# Minibinder variants against a bacterial polyketide cyclase/dehydrase

Target, a bacterial polyketide cyclase/dehydrase: MSKVSMSTRIDASANQVWKVLSDFNGIPVFVDAFEKSTMEGLGVGAVRSLTLKSGGPPIVEKLERIDELAKTLSYSIVTSPLPLKDYFSTVEVIDLGSGQCEVKWYSTFEPKDVPEAEAVKIVEGVYTGGFEGLKKLFGAKLLK

Starting minibinder: EEEEEEEEEEGLTPAERRRRRRMRGTFDFLREFPGFTKASIASFLRRYPPRFRRFTSRLLRELEQ

Predicted complex (target, then binder):
Amino acid sequence: MSKVSMSTRIDASANQVWKVLSDFNGIPVFVDAFEKSTMEGLGVGAVRSLTLKSGGPPIVEKLERIDELAKTLSYSIVTSPLPLKDYFSTVEVIDLGSGQCEVKWYSTFEPKDVPEAEAVKIVEGVYTGGFEGLKKLFGAKLLK
Amino acid sequence: EEEEEEEEEEGLTPAERRRRRRMRGTFDFLREFPGFTKASIASFLRRYPPRFRRFTSRLLRELEQ
């Protein structure tokens, strides 16, 4: 079982950042690589389909858990072009006070047809890109 | 250097053809998504077995465009 855990600090309140992250169909708001997200169902069990601007097969993910008080959301991959299987991920927003928060993003998975180190690098790159998008979103709109 | 022509030349099994389709999908994702450099993508492509070398060479050329 492979694991990745990464975190970043965002110069926005936990509530502001959670509002963006808790919208399961809202990924394109902060990840510019996606053209659109469509969703089937509502709440836990809902399935989002993410389409890259370049086209190609979508990344299809299922909402597994959401906890508004803890500001955590967990999801799994149903199908994707990435060389991963049994992917389960959690995003957590932690209030740091003073208009700041920490976003923690962690997962377990198995590599598929690639060495573990390459699968880990891919997941780390995804999280780096997602964190970069969040920082751009909140840096452009609200900065203290 | 079409993907179908490369598949025929390599004599890939159905499982290997599925893996190659995943390789294409992975490559397209890594090129588009922030957080990956040309160097990191090239490194990833070099991890595939020699059976796929014509295909990965084509992807490496695409990466440089």

All structures were computer models, and every effect on binding was predicted from those models rather than measured.

## 1. E32A

In helix 2 of the binder, E32 packed against target A33, L52 and S54 and hydrogen-bonded to S54. Its mutation to alanine was predicted to be harmless. The short side chain only grazed those residues, and binder F29 lost contact with target F34, suggesting that these interactions contributed little. The starting design remained the current lead.

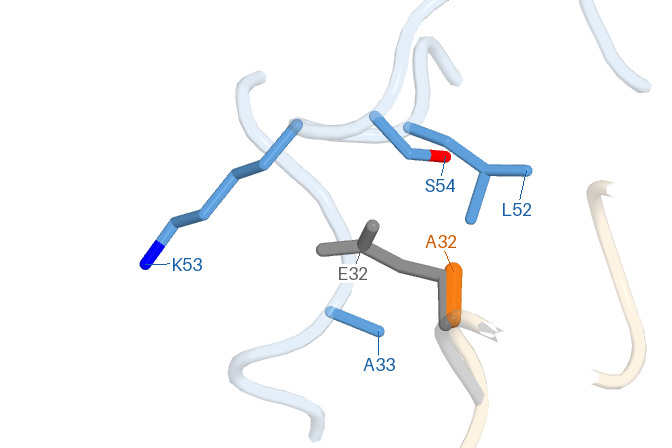
E32A near target A33, L52, K53 and S54, with the old side chain gray, the new one orange and target residues blue. Only one of the repeated predictions is pictured each time, with dashes for its possible hydrogen bonds; the text goes by what most predictions agree on, which may be fewer bonds.

## 2. T26N, D28E, F36H

Binder T26 hydrogen-bonded to the backbone of target P81 and touched P83, while D28, also in helix 2, barely reached target L52 and S54. Binder loop residue F36 lay against target I122, G125 and V126. The variant came out far behind in the prediction and was dropped. It could not be placed reliably on the target. A polar histidine may have suited the nonpolar patch poorly, but the mutations could not be judged separately.

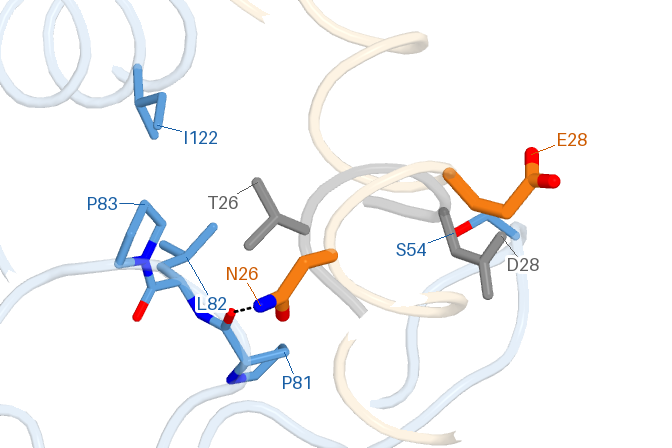
T26N and D28E with target S54, P81, L82, P83 and I122.

## 3. D28N, E32A, G35S

Binder D28 only brushed target L52 and S54, E32 contacted target A33, L52 and S54, and loop residue G35 scarcely met target G125 and G129. Together, the mutations were computed to be favorable, and the variant became the current lead.

Binder N28 formed a backbone hydrogen bond to target S54, and A32 rested on target A33. Binder S35 hydrogen-bonded to the target G125 backbone and packed on G125 and T128. Since E32A alone had been neutral, the gain may have come from the other mutations or from the combination.

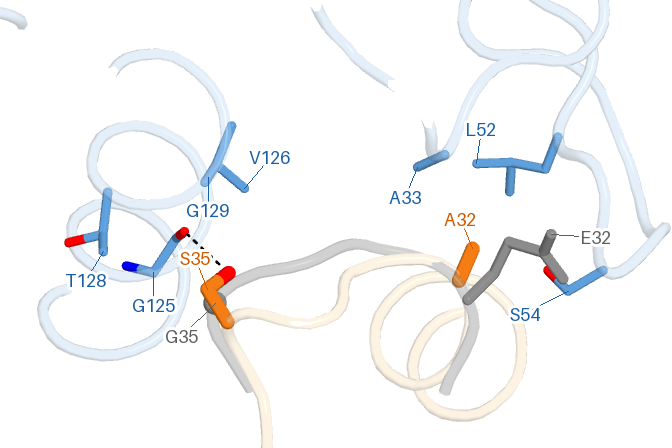
E32A and G35S with target A33, L52, S54, G125, V126, T128 and G129.

## 4. S35V, F36V, F44Y

Binder S35 and F36 covered target I122, G125, V126 and T128 between them, and F44, in helix 3, touched target V114 and I122. The combined mutations were predicted to weaken binding greatly and were not kept. No dependable binding pose emerged. All three altered side chains facing the same target helix, so its packing may have been disrupted, though no single mutation could be blamed.

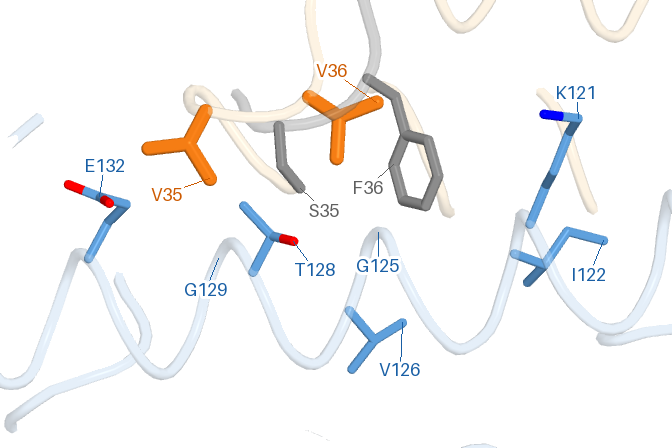
S35V and F36V with target K121, I122, G125, V126, T128, G129 and E132.

## 5. F36D

The ring of binder F36 sat on target I122, G125 and V126. Aspartate in its place was computed to be highly unfavorable and was rejected. The model gave no trustworthy arrangement of the complex. Glycine leaves room on a helix surface for a large ring, and a short, charged side chain probably could neither cover this patch nor offset the cost of shedding its water.

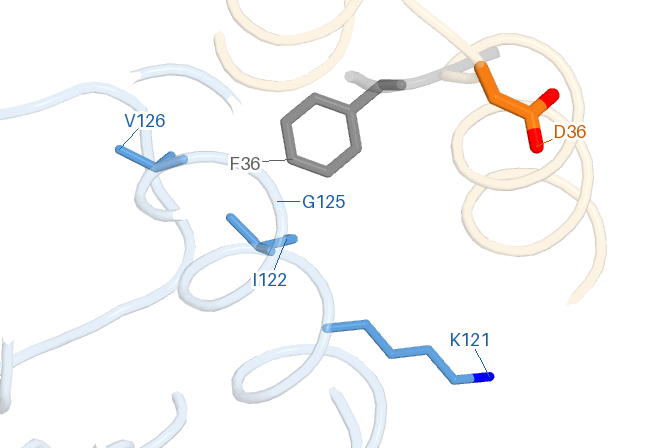
F36D laid onto the earlier design's pose, with target K121, I122, G125 and V126.

## 6. R47A

In binder helix 3, R47 packed against target E118 and formed a salt bridge with it. The alanine variant came out ahead in the prediction and became the current lead. Binder A47 packed on target P115 and E118. An exposed salt bridge often yields little net benefit, and a compact, helix-favoring residue may have fitted here better than a long, flexible one.

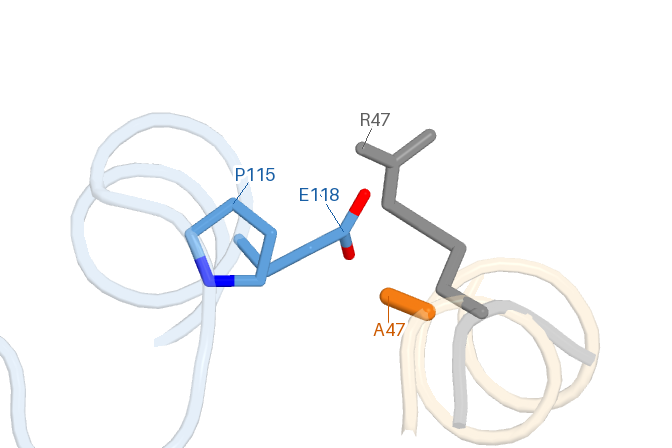
R47A with target P115 and E118.

## 7. T56I

Binder T56, in helix 4, had no persistent contact with the target. Isoleucine left predicted binding about the same and was not adopted. It too stayed clear of the target, which probably explained the indifference, although binder F33 lost its contact with target F34.

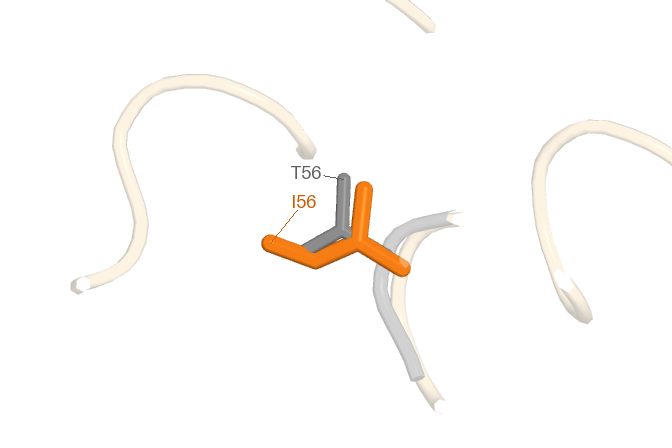
T56I, with no target residue near enough to be drawn.

## 8. S35H, F36I, A47G

Binder S35 engaged target G125 and T128, F36 lay on target I122, G125 and V126, and A47 touched target P115 and E118. This set was predicted to be very harmful and was discarded.

Binder H35 reached target T128, G129 and E132 but lacked the hydrogen bond to G125. Binder I36 retained only target G125, and G47 made no lasting contact. Reduced nonpolar packing was a plausible cause, as was glycine's tendency to loosen a helix, but their shares were unresolved.

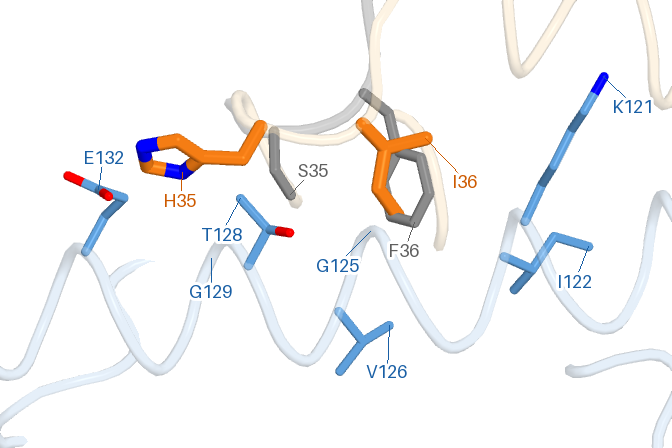
S35H and F36I with target K121, I122, G125, V126, T128, G129 and E132.

## 9. R22E, N28T, S43A

In binder helix 2, R22 touched target P83, lay close to the like-charged K112 and formed a salt bridge with D113. Binder N28 made a backbone hydrogen bond to target S54, and S43, in helix 3, hydrogen-bonded to target E118. The variant came out roughly level in the prediction, so the current lead stood.

Binder E22 paired with target K112 but now lay near the like-charged D113, apparently exchanging one attraction and repulsion for another. Binder T28 kept the backbone bond and packed on target S54 and G55, whereas A43 lost contact. Small gains and losses may have cancelled.

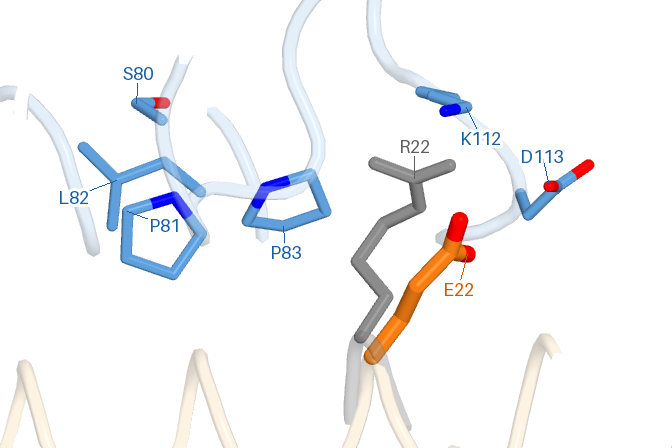
R22E with target S80, P81, L82, P83, K112 and D113.

## 10. F33A

Binder loop residue F33 nestled among target V31, A33, F34 and V126. Truncation to alanine was predicted to weaken binding sharply and was not retained. The remaining methyl group hardly reached target A33, and a new contact between binder P34 and target D32 did not compensate. The ring had probably anchored the loop by burying this hydrophobic surface.

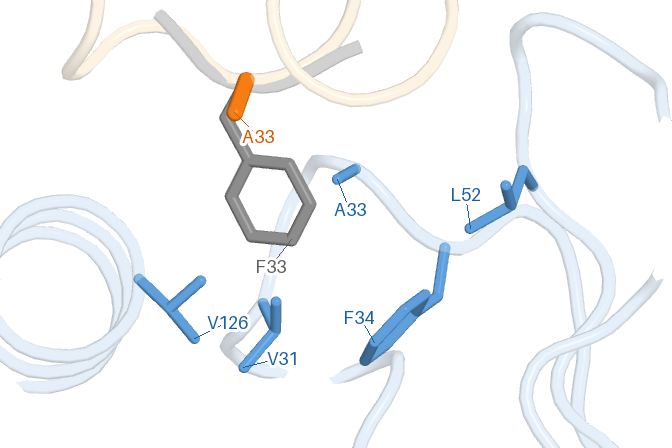
F33A with target V31, A33, F34, L52 and V126.

## 11. F44I

Binder F44 packed from helix 3 against target V114 and I122. Isoleucine was predicted to strengthen binding substantially, and this variant became the current lead.

Binder I44 packed on target E118 and I122. Binder Y48 gained contacts with target P83 and D113, and R51 formed a salt bridge with D113. Meanwhile, binder R19 let go of target D113, and T26 of target P83. The smaller, branched side chain may have allowed the following loop to settle against the target.

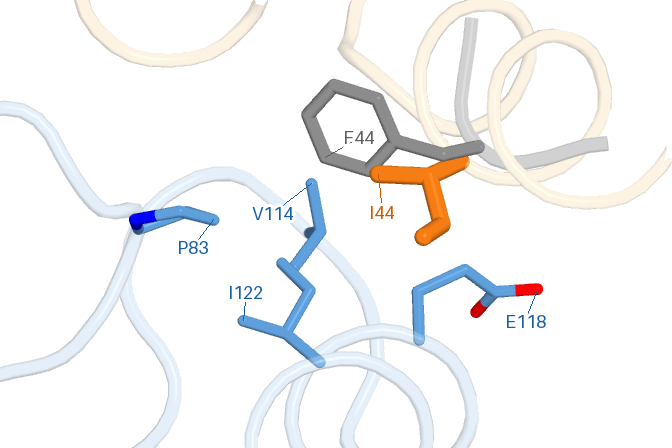
F44I with target P83, V114, E118 and I122.

## 12. I44Y

Binder I44 contacted target E118 and I122. Tyrosine was computed to be unfavorable, and isoleucine stayed. Binder Y44 touched target V114 and I122, as phenylalanine had. The contacts gained by binder Y48 and R51 disappeared, while those of R19 and T26 returned. This reversal supported the inference that an aromatic ring here kept the neighboring loop from seating closely.

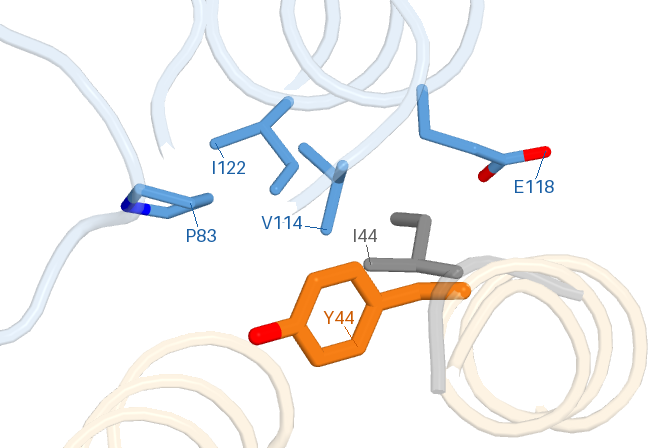
I44Y with target P83, V114, E118 and I122.

## 13. Y48F

Binder Y48, in the loop after helix 3, lay against target P83, D113 and V114. The phenylalanine variant came out behind in the prediction and was set aside. Its ring touched the same residues, but binder R51 and F52 lost target D113, while R19 and R22 gained contacts. The hydroxyl may have helped position this region, although no hydrogen bond from it to the target was seen, and the contacts did not fully explain the result.

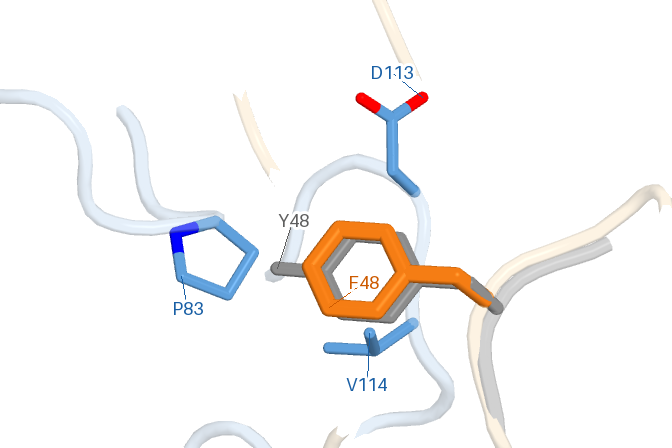
Y48F with target P83, D113 and V114.

## 14. S35A

Binder S35 hydrogen-bonded to the backbone of target G125 and packed on G125 and T128. Removing its hydroxyl was predicted to be harmless but offered no clear gain, so serine was retained. Alanine preserved the packing without the bond, though binder F36 lost target V126. A small side chain fitting against the helix seemed to matter more than the hydrogen bond.

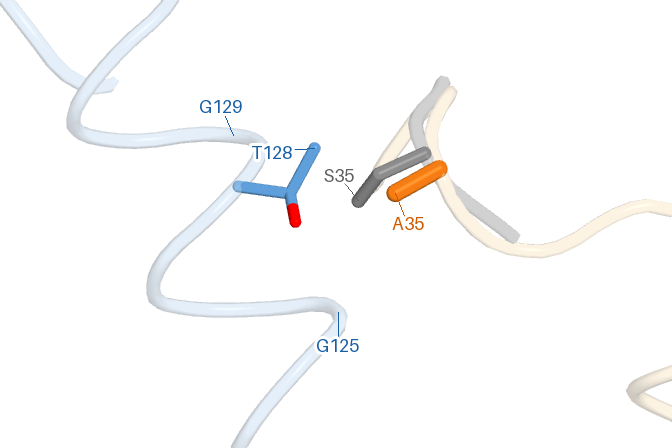
S35A with target G125, T128 and G129.

## 15. G25L, L30A, F52Y

In binder helix 2, G25 barely met target P81 and L30 packed on target I122. Binder F52, in helix 4, touched target D113. The combination was computed to be strongly unfavorable and was not carried forward.

Binder L25 gained target P57 and P81, but A30 and Y52 made no stable contacts, and binder Y48 came away from target P83 and D113. Lost packing on I122 or displacement by the added leucine could have contributed, but neither was tested alone.

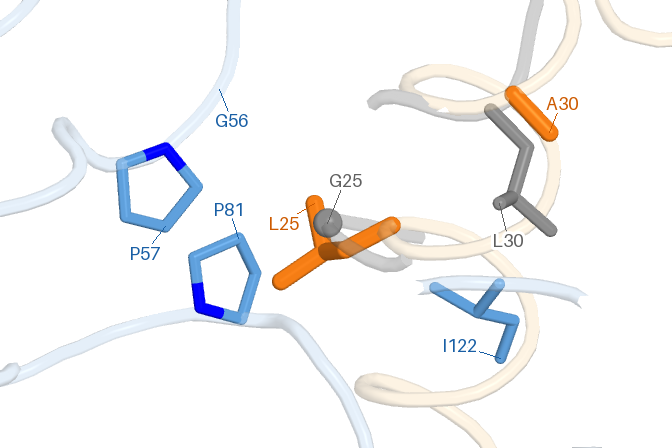
G25L and L30A with target G56, P57, P81 and I122.

## 16. F29Y

From binder helix 2, F29 reached into a hydrophobic cluster of target L52, I59, L82 and V126. Tyrosine was computed to be about neutral, leaving the current lead unchanged. It kept the same partners, suggesting that the ring supplied the packing and that the site had room for a hydroxyl without rewarding it.

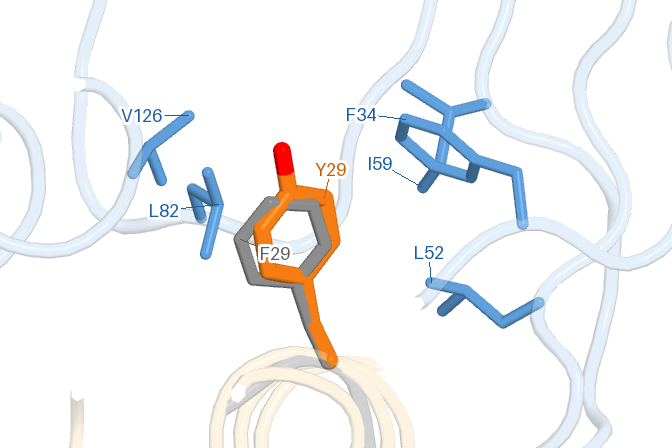
F29Y with target F34, L52, I59, L82 and V126.

## 17. I44D

Binder I44 rested on target E118 and I122. Aspartate was predicted to be severely harmful and was rejected. It lost this packing and put a negative charge beside target E118. Binder A47 also lost E118, and Y48 lost target P83 and D113. Charge repulsion and the missing hydrophobic contact probably acted together, so being smaller than an aromatic residue was not sufficient.

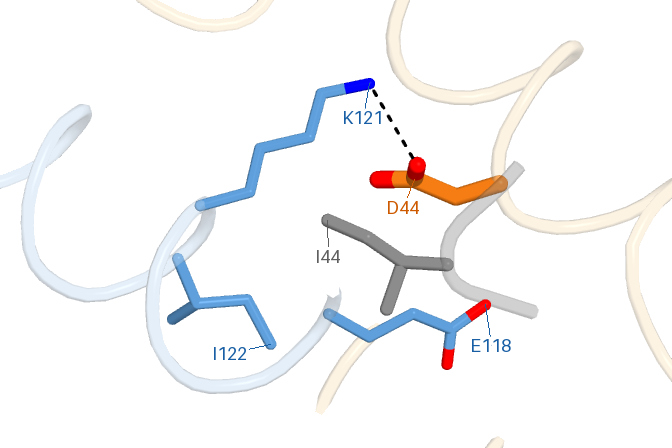
I44D with target E118, K121 and I122.

## 18. R51K

Binder R51, in helix 4, formed a salt bridge with target D113. With lysine, the variant came out essentially even in the prediction, and arginine was kept. Binder K51 scarcely reached D113, which suggested that this bridge was dispensable and probably not the main source of the gain from F44I.

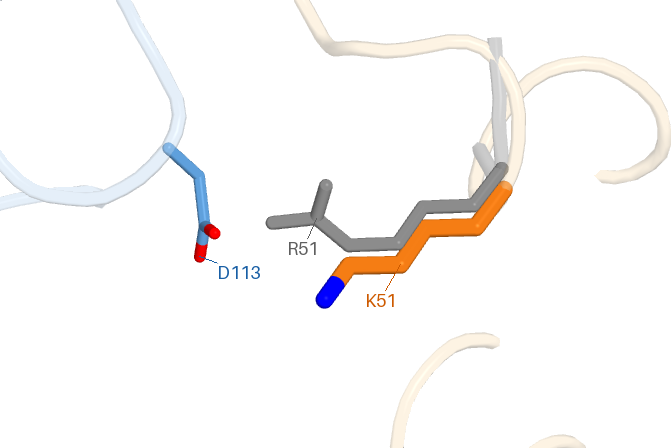
R51K with target D113.

## Final design and target preferences

The best design was variant 11, carrying D28N, E32A, G35S, F44I and R47A. It came out far ahead of the starting design in the prediction, with a confidently modelled interface.

Final sequence: EEEEEEEEEEGLTPAERRRRRRMRGTFNFLRAFPSFTKASIASILRAYPPRFRRFTSRLLRELEQ

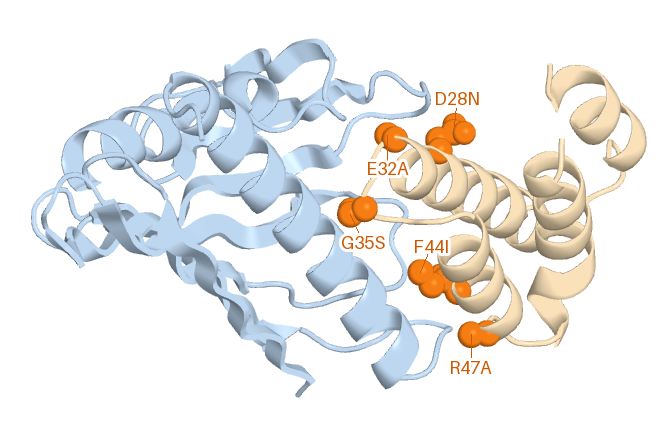
The whole final complex, with the target pale blue, the binder pale orange and side chains that differ from the start as orange spheres.

The predictions favored a largely hydrophobic interface around target I122, G125 and V126 and the adjoining nonpolar residues. Binder F33 and F36 appeared to anchor it: alanine at 33 and aspartate at 36 were each predicted to be very harmful, and every variant that replaced F36 fared poorly. Binder position 29 accepted either phenylalanine or tyrosine against target L52, I59, L82 and V126. Binder L30 also packed on target I122, although its contribution was never isolated.

Near target E118, the predictions favored compact nonpolar side chains, with isoleucine at binder position 44 and alanine rather than arginine at 47. Tyrosine was preferred to phenylalanine at binder position 48, against target P83, D113 and V114. Either serine or alanine suited binder position 35, opposite target G125.

Polar contacts from binder positions 32, 35 and 51 could each be lost at little predicted cost. The changes to avoid, according to the predictions, were removing the rings at binder positions 33 and 36, putting an aromatic residue at 44, and placing a negative charge at 36 or 44.